The target is a bacterial protein containing a gamma-butyrobetaine hydroxylase-like N-terminal domain. Its site spans the start of the chain, an exposed strand and nearby loops. The binding outcomes here are judged from predicted structures, so both are computed rather than measured.

Target sequence: MQQVYWPTELRLSADKRTLAVAFDDGARYSLDAEYLRVMSPSAEVKGHAPDQKKTVAGKKSVMILAVDPVGNYAVRLQFDDMHDTGLYTWDLLRDLGARRDRHWGEYLEELAAKGLSR

Starting binder, 93 residues: SRLKRVVVTELWRIVFAARSKREIIERVREFVEELRRRAERDPRYREAVRRAEELLRKLESSAYLEDVGKEGILDLVDKSPGLSFQPRIIYEQ

The binder's first helix lies against target M1, V4 and W6, its fifth helix meets target N72 and Y73, and its C-terminal strand pairs with target T8 to L12. Substitutions always refer to the binder.

## Variant 1

R13N replaces a first-helix arginine that hydrogen-bonds to the target's Q3 backbone and forms a salt bridge with target D91. L74N and F85Y alter residues resting on target Y73 and W6, respectively. The variant is predicted to bind less strongly than the starting design. Binder N74 gains a hydrogen bond to target Y73, but neutral N13 loses the salt bridge and Y85 loses a backbone bond to target N72, probably outweighing that gain.

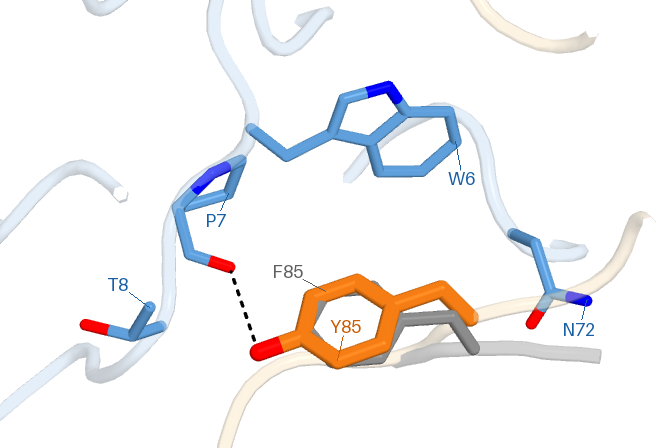
F85Y near target W6 and N72, with the old side chain gray, the new one orange and target residues blue. In every panel, a dashed line is a polar contact in that particular model; the discussion ignores those that don't recur across predictions.

## Variant 2

R44S and V77I change helical positions without steady target contact, while S84D changes a loop serine grazing target N72. The binder's modelled hold is stronger, and this becomes the running best. None of the new residues steadily touches the target. Binder E10 gains a hydrogen bond to the target's Q2 backbone, so the benefit may be indirect.

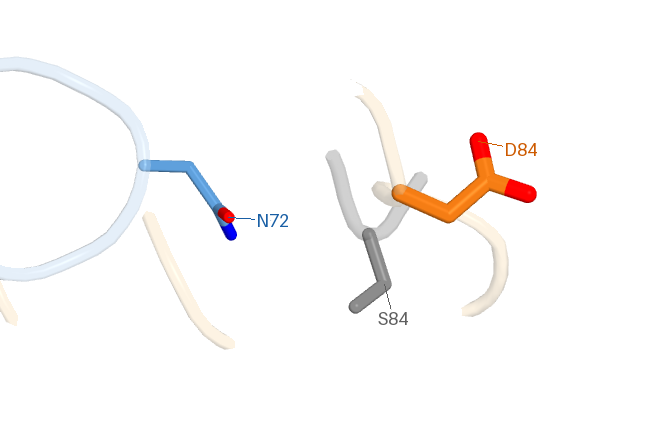
S84D beside target N72.

## Variant 3

T9S alters a contact with target V4, R13L removes the partner of target D91, and E92D shortens the residue salt-bridged to target R11. The predicted outcome is a large loss of engagement. Binder S9 and D92 keep most contacts, whereas L13 merely rests on target Q2. Leucine cannot replace arginine's polar bonds, making it the likeliest cause.

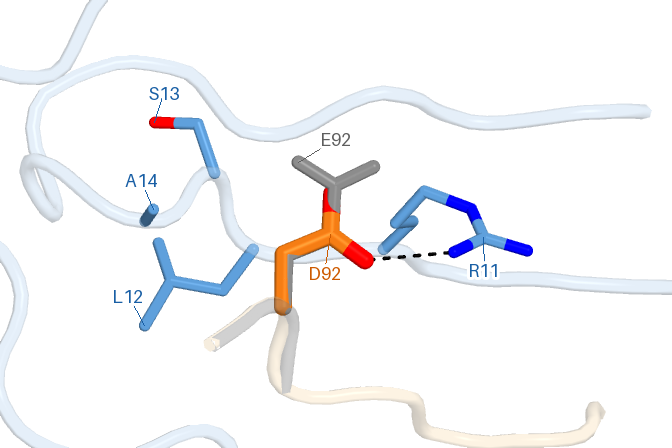
E92D with target R11 to A14.

## Variant 4

W12L replaces a first-helix ring touching target W6, N72 and Y73. R13K alters the partner of target D91, and P87T replaces a loop proline nestled against target P7 to L10 and W90. The computed interaction is greatly weakened. Lysine keeps the salt bridge, but binder L12 reaches only target Y73, and T87 loses target L10 and W90. Poorer hydrophobic packing is a plausible explanation.

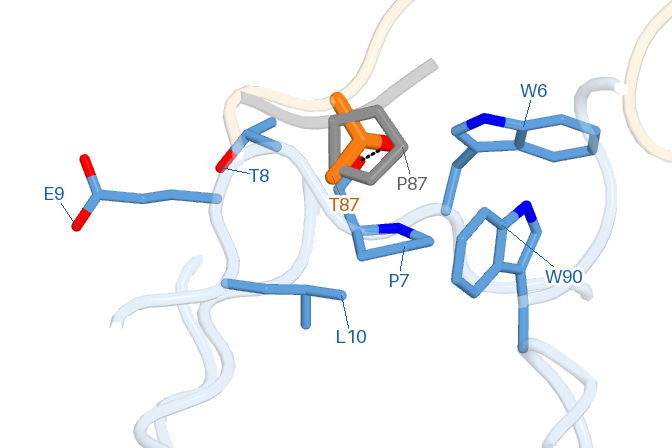
P87T among target W6 to L10 and W90.

## Variant 5

R5G and R38T replace helical arginines lying on target W6 and M1, respectively. Predicted binding deteriorates. Glycine hardly reaches the tryptophan, and threonine loses the methionine. The arginines' long carbon chains probably supply useful packing, and glycine may also loosen the helix.

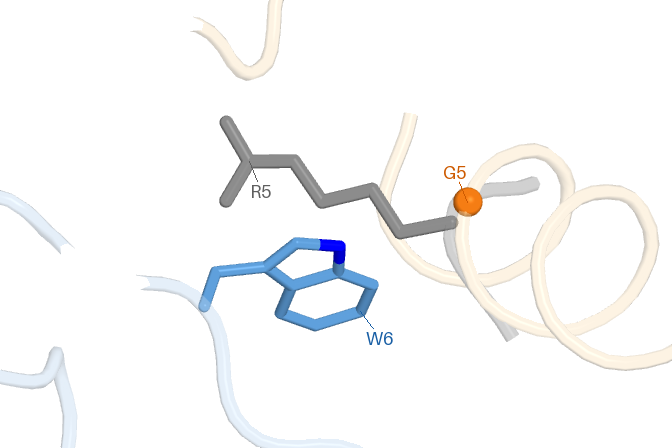
R5G beside target W6.

## Variant 6

R5I changes the residue on target W6, E34L a second-helix residue without steady contact, and Q86R a loop residue bonded to the target's G71 backbone. The variant is expected to bind about as strongly as the running best, which is retained. Isoleucine still covers target W6, and binder R86 keeps its bond while adding another to target N72. Binder R38 leaves target M1, so gains and losses may cancel.

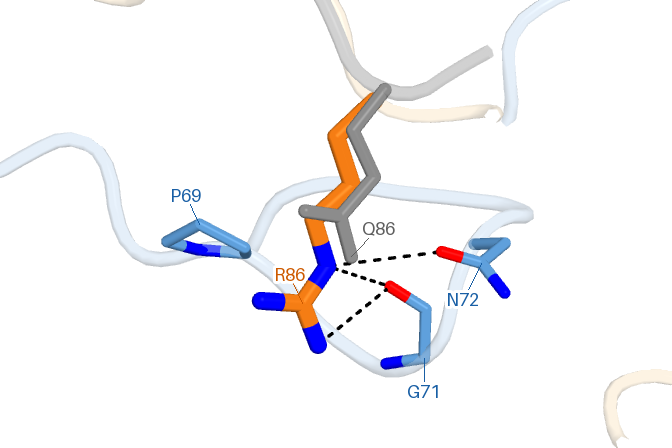
Q86R near target P69, G71 and N72.

## Variant 7

R5D and L74H alter residues on target W6 and Y73. R88L replaces a strand residue that pairs with the target's backbone and forms a salt bridge with target E9. The predicted hold is far weaker. No reliable bound arrangement emerges, so contacts cannot explain the result, although leucine necessarily forfeits the charge pair.

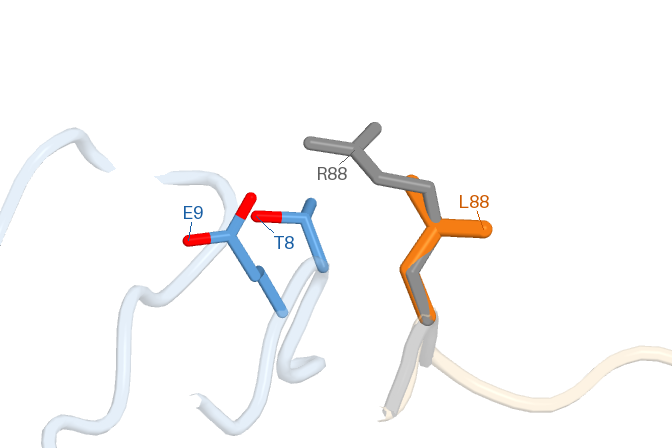
R88L with target T8 and E9.

## Variant 8

K4E reverses a first-helix charge without steady target contact, and Q86E replaces the glutamine touching target G71 and N72. The computed outcome is an improvement, and both are carried forward. Neither glutamate makes steady contact, so the bond to target G71 appears dispensable. Binder T9 gains a hydrogen bond to target W6, perhaps reflecting a better-seated helix.

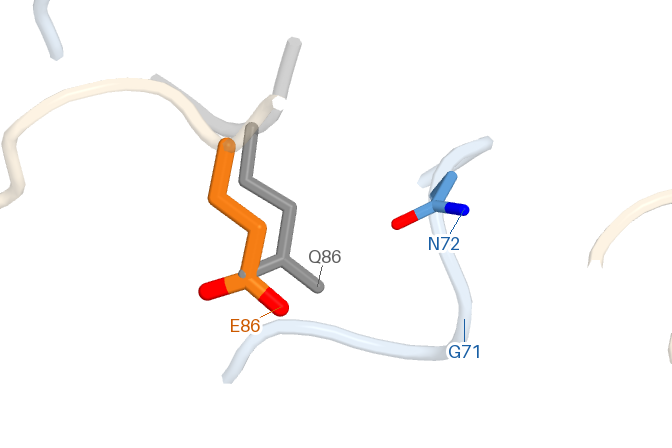
Q86E near target G71 and N72.

## Variant 9

E10Q alters a residue touching target M1 and Q2, P81L a fifth-helix proline without steady contact, and L83V a loop residue on target W6 and N72. The modelled interaction is strengthened, giving a new running best. Binder Q10 keeps only target M1, and L81 makes no steady contact. However, binder V83 and F85 gain backbone bonds to target N72, and D78 switches from that residue's backbone to its side chain. The loop probably fits the asparagine better.

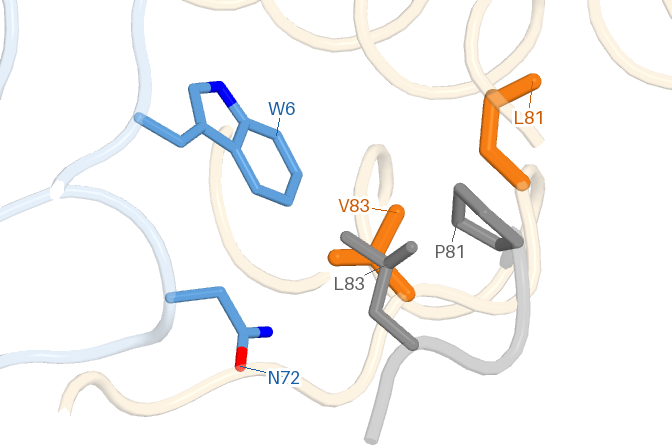
L83V and P81L with target W6 and N72.

## Variant 10

R2V and F31Y change helical residues touching target V4 and M1, respectively, while E92I replaces the partner of target R11. Predicted binding declines. Binder V2 and Y31 make no steady contact, and I92 keeps its backbone pairing but loses the salt bridge. Either end of the interface could be responsible.

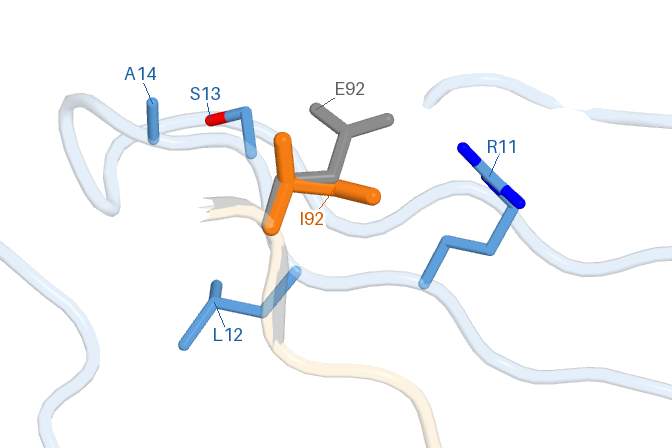
E92I with target R11 to A14.

## Variant 11

R13S replaces the arginine spanning target Q2, Q3 and D91. E71M changes a fifth-helix residue grazing target Y73, and V83A trims one on target N72. The variant is predicted to bind far less strongly than the running best. Methionine adds packing on target Y73 and L87, and alanine retains its backbone bond, but serine scarcely reaches target D91. Losing the arginine's bonds again seems costly.

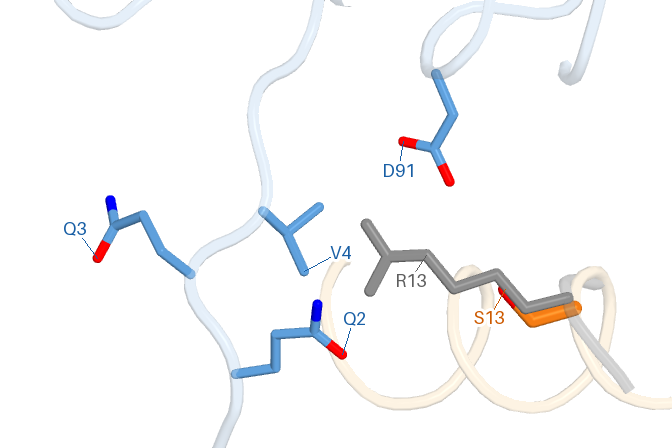
R13S near target Q2 to V4 and D91.

## Variant 12

E34I changes a residue brushing target M1, D78T one hydrogen-bonded to target N72, and R88F the partner of target E9. The binder's computed hold is much weaker. Binder I34 makes no steady contact, T78 loses the hydrogen bond, and F88 keeps only backbone pairing. Strand pairing apparently cannot compensate for the missing side-chain bonds.

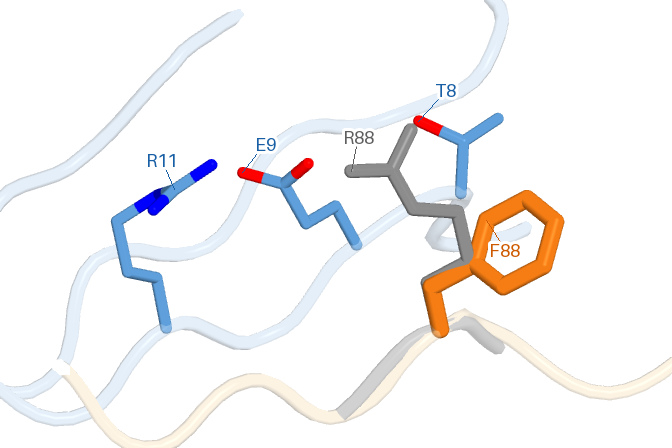
R88F with target T8, E9 and R11.

## Variant 13

R5Y replaces an arginine that covers target W6 and now pairs with target D24. E86R alters a contact with target P69, and E92Q neutralizes the partner of target R11. The predicted outcome is a loss. Binder R86 bonds to target G71 and N72, while Y5 and Q92 exchange their salt bridges for hydrogen bonds. These charged target residues seem to prefer charged partners.

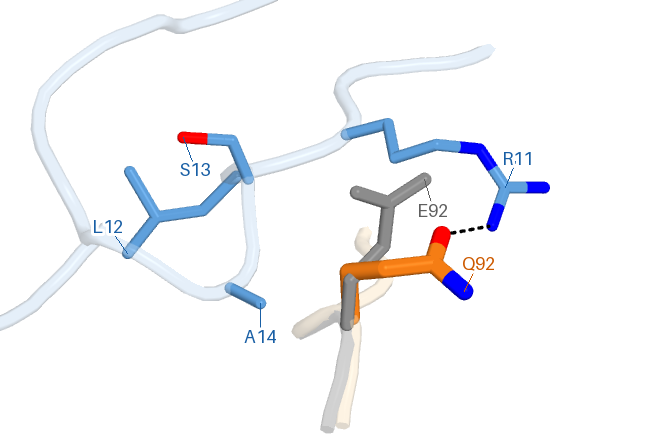
E92Q with target R11 to A14.

## Variant 14

T9I replaces a threonine hydrogen-bonded to target W6, L74A trims the residue on target Y73, and E92L replaces the partner of target R11. The modelled interaction is sharply weakened. Binder I9 and A74 still touch their aromatic neighbors, but the hydrogen bond and salt bridge vanish, as does binder R5's pairing with target D24. Nonpolar contact appears a poor replacement.

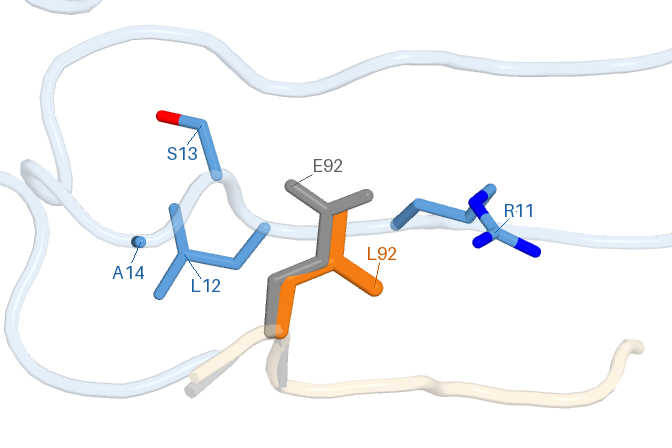
E92L with target R11 to A14.

## Variant 15

Q10Y enlarges a residue on target M1, P87V replaces the proline against target L10 and W90, and R88P replaces the strand arginine. Expected binding deteriorates. Tyrosine adds contacts with target Q2 and V4, but valine loses target T8 and L10. Proline has neither a charge nor an amide hydrogen, which likely explains the lost bonds to target E9 and T8.

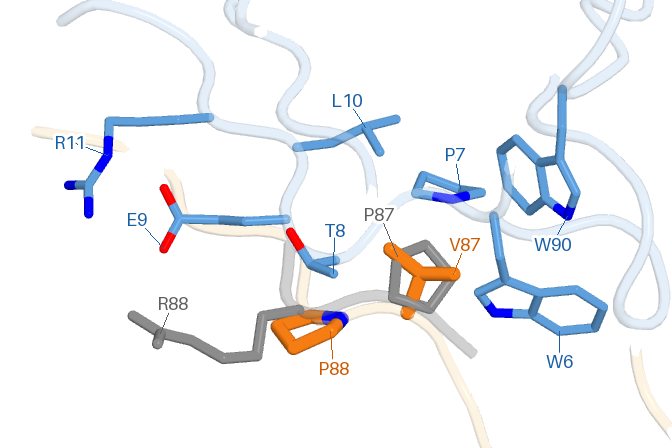
P87V and R88P along target W6 to R11 and W90.

## Variant 16

R5M and D78V replace residues bonded to target D24 and N72, respectively, while Q93D changes the terminal residue brushing target A14. The variant is predicted to bind much less strongly than the running best. Binder D93 changes little, and M5 and V78 keep their packing but lose their polar bonds. Binder V83 also releases its backbone bond to target N72, suggesting that the aspartate helps organize this region.

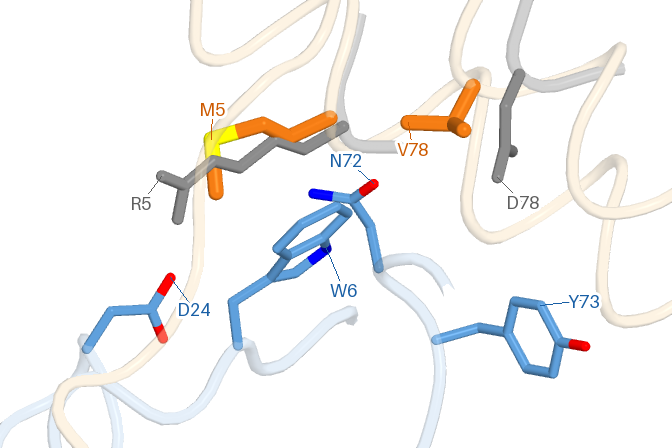
R5M and D78V with target W6, D24, N72 and Y73.

## Variant 17

F31M and E34D change second-helix residues that respectively rest on and graze target M1. The modelled hold is far weaker. Neither replacement makes steady contact, and binder R2 and T9 lose hydrogen bonds to target V4 and W6. The aromatic ring may help position the target's N-terminus, although the two substitutions cannot be separated.

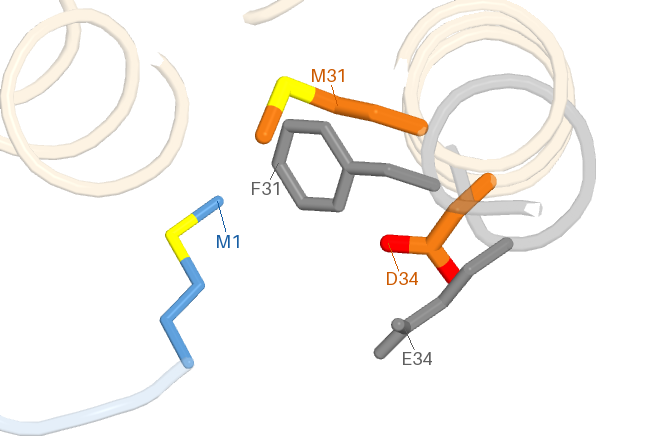
F31M and E34D near target M1.

## What the predictions favor

The best design overall is variant 9, which carries K4E, E10Q, R44S, V77I, P81L, L83V, S84D and Q86E and is predicted to bind far better than the start.

Final sequence: SRLERVVVTQLWRIVFAARSKREIIERVREFVEELRRRAERDPSYREAVRRAEELLRKLESSAYLEDVGKEGILDLIDKSLGVDFEPRIIYEQ

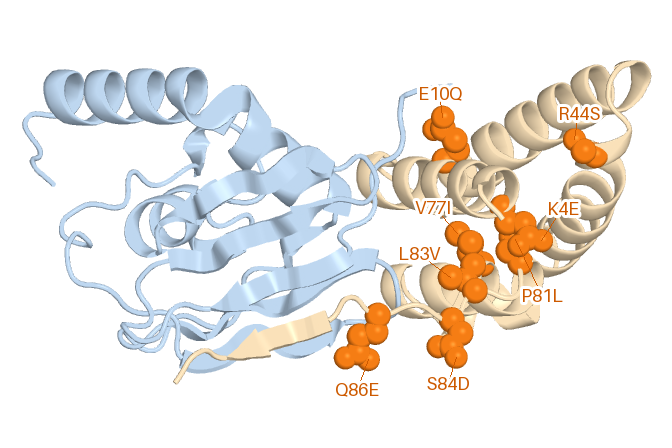
The final complex, with the target pale blue, the binder pale orange and side chains that differ from the start as orange spheres.

Because substitutions come in groups, individual preferences remain inferences. The predictions favor a binder strand paired with target T8 to L12, with binder R88 facing target E9 and binder E92 facing target R11. On the first helix, they favor arginine at 13 for target D91 and Q3, a long side chain such as arginine at 5 for target W6 and D24, and threonine at 9 for target W6.

Favored packing comes from binder W12 and L74 on target Y73, binder P87 against target L10 and W90, and binder F31 on target M1. Target N72 appears best served by binder D78 and backbone bonds from the following loop, while position 86 tolerates either charge. The changes to avoid are neutralizing the salt bridges, shrinking the packing residues, putting proline in the paired strand and trading polar bonds for hydrophobic contact alone.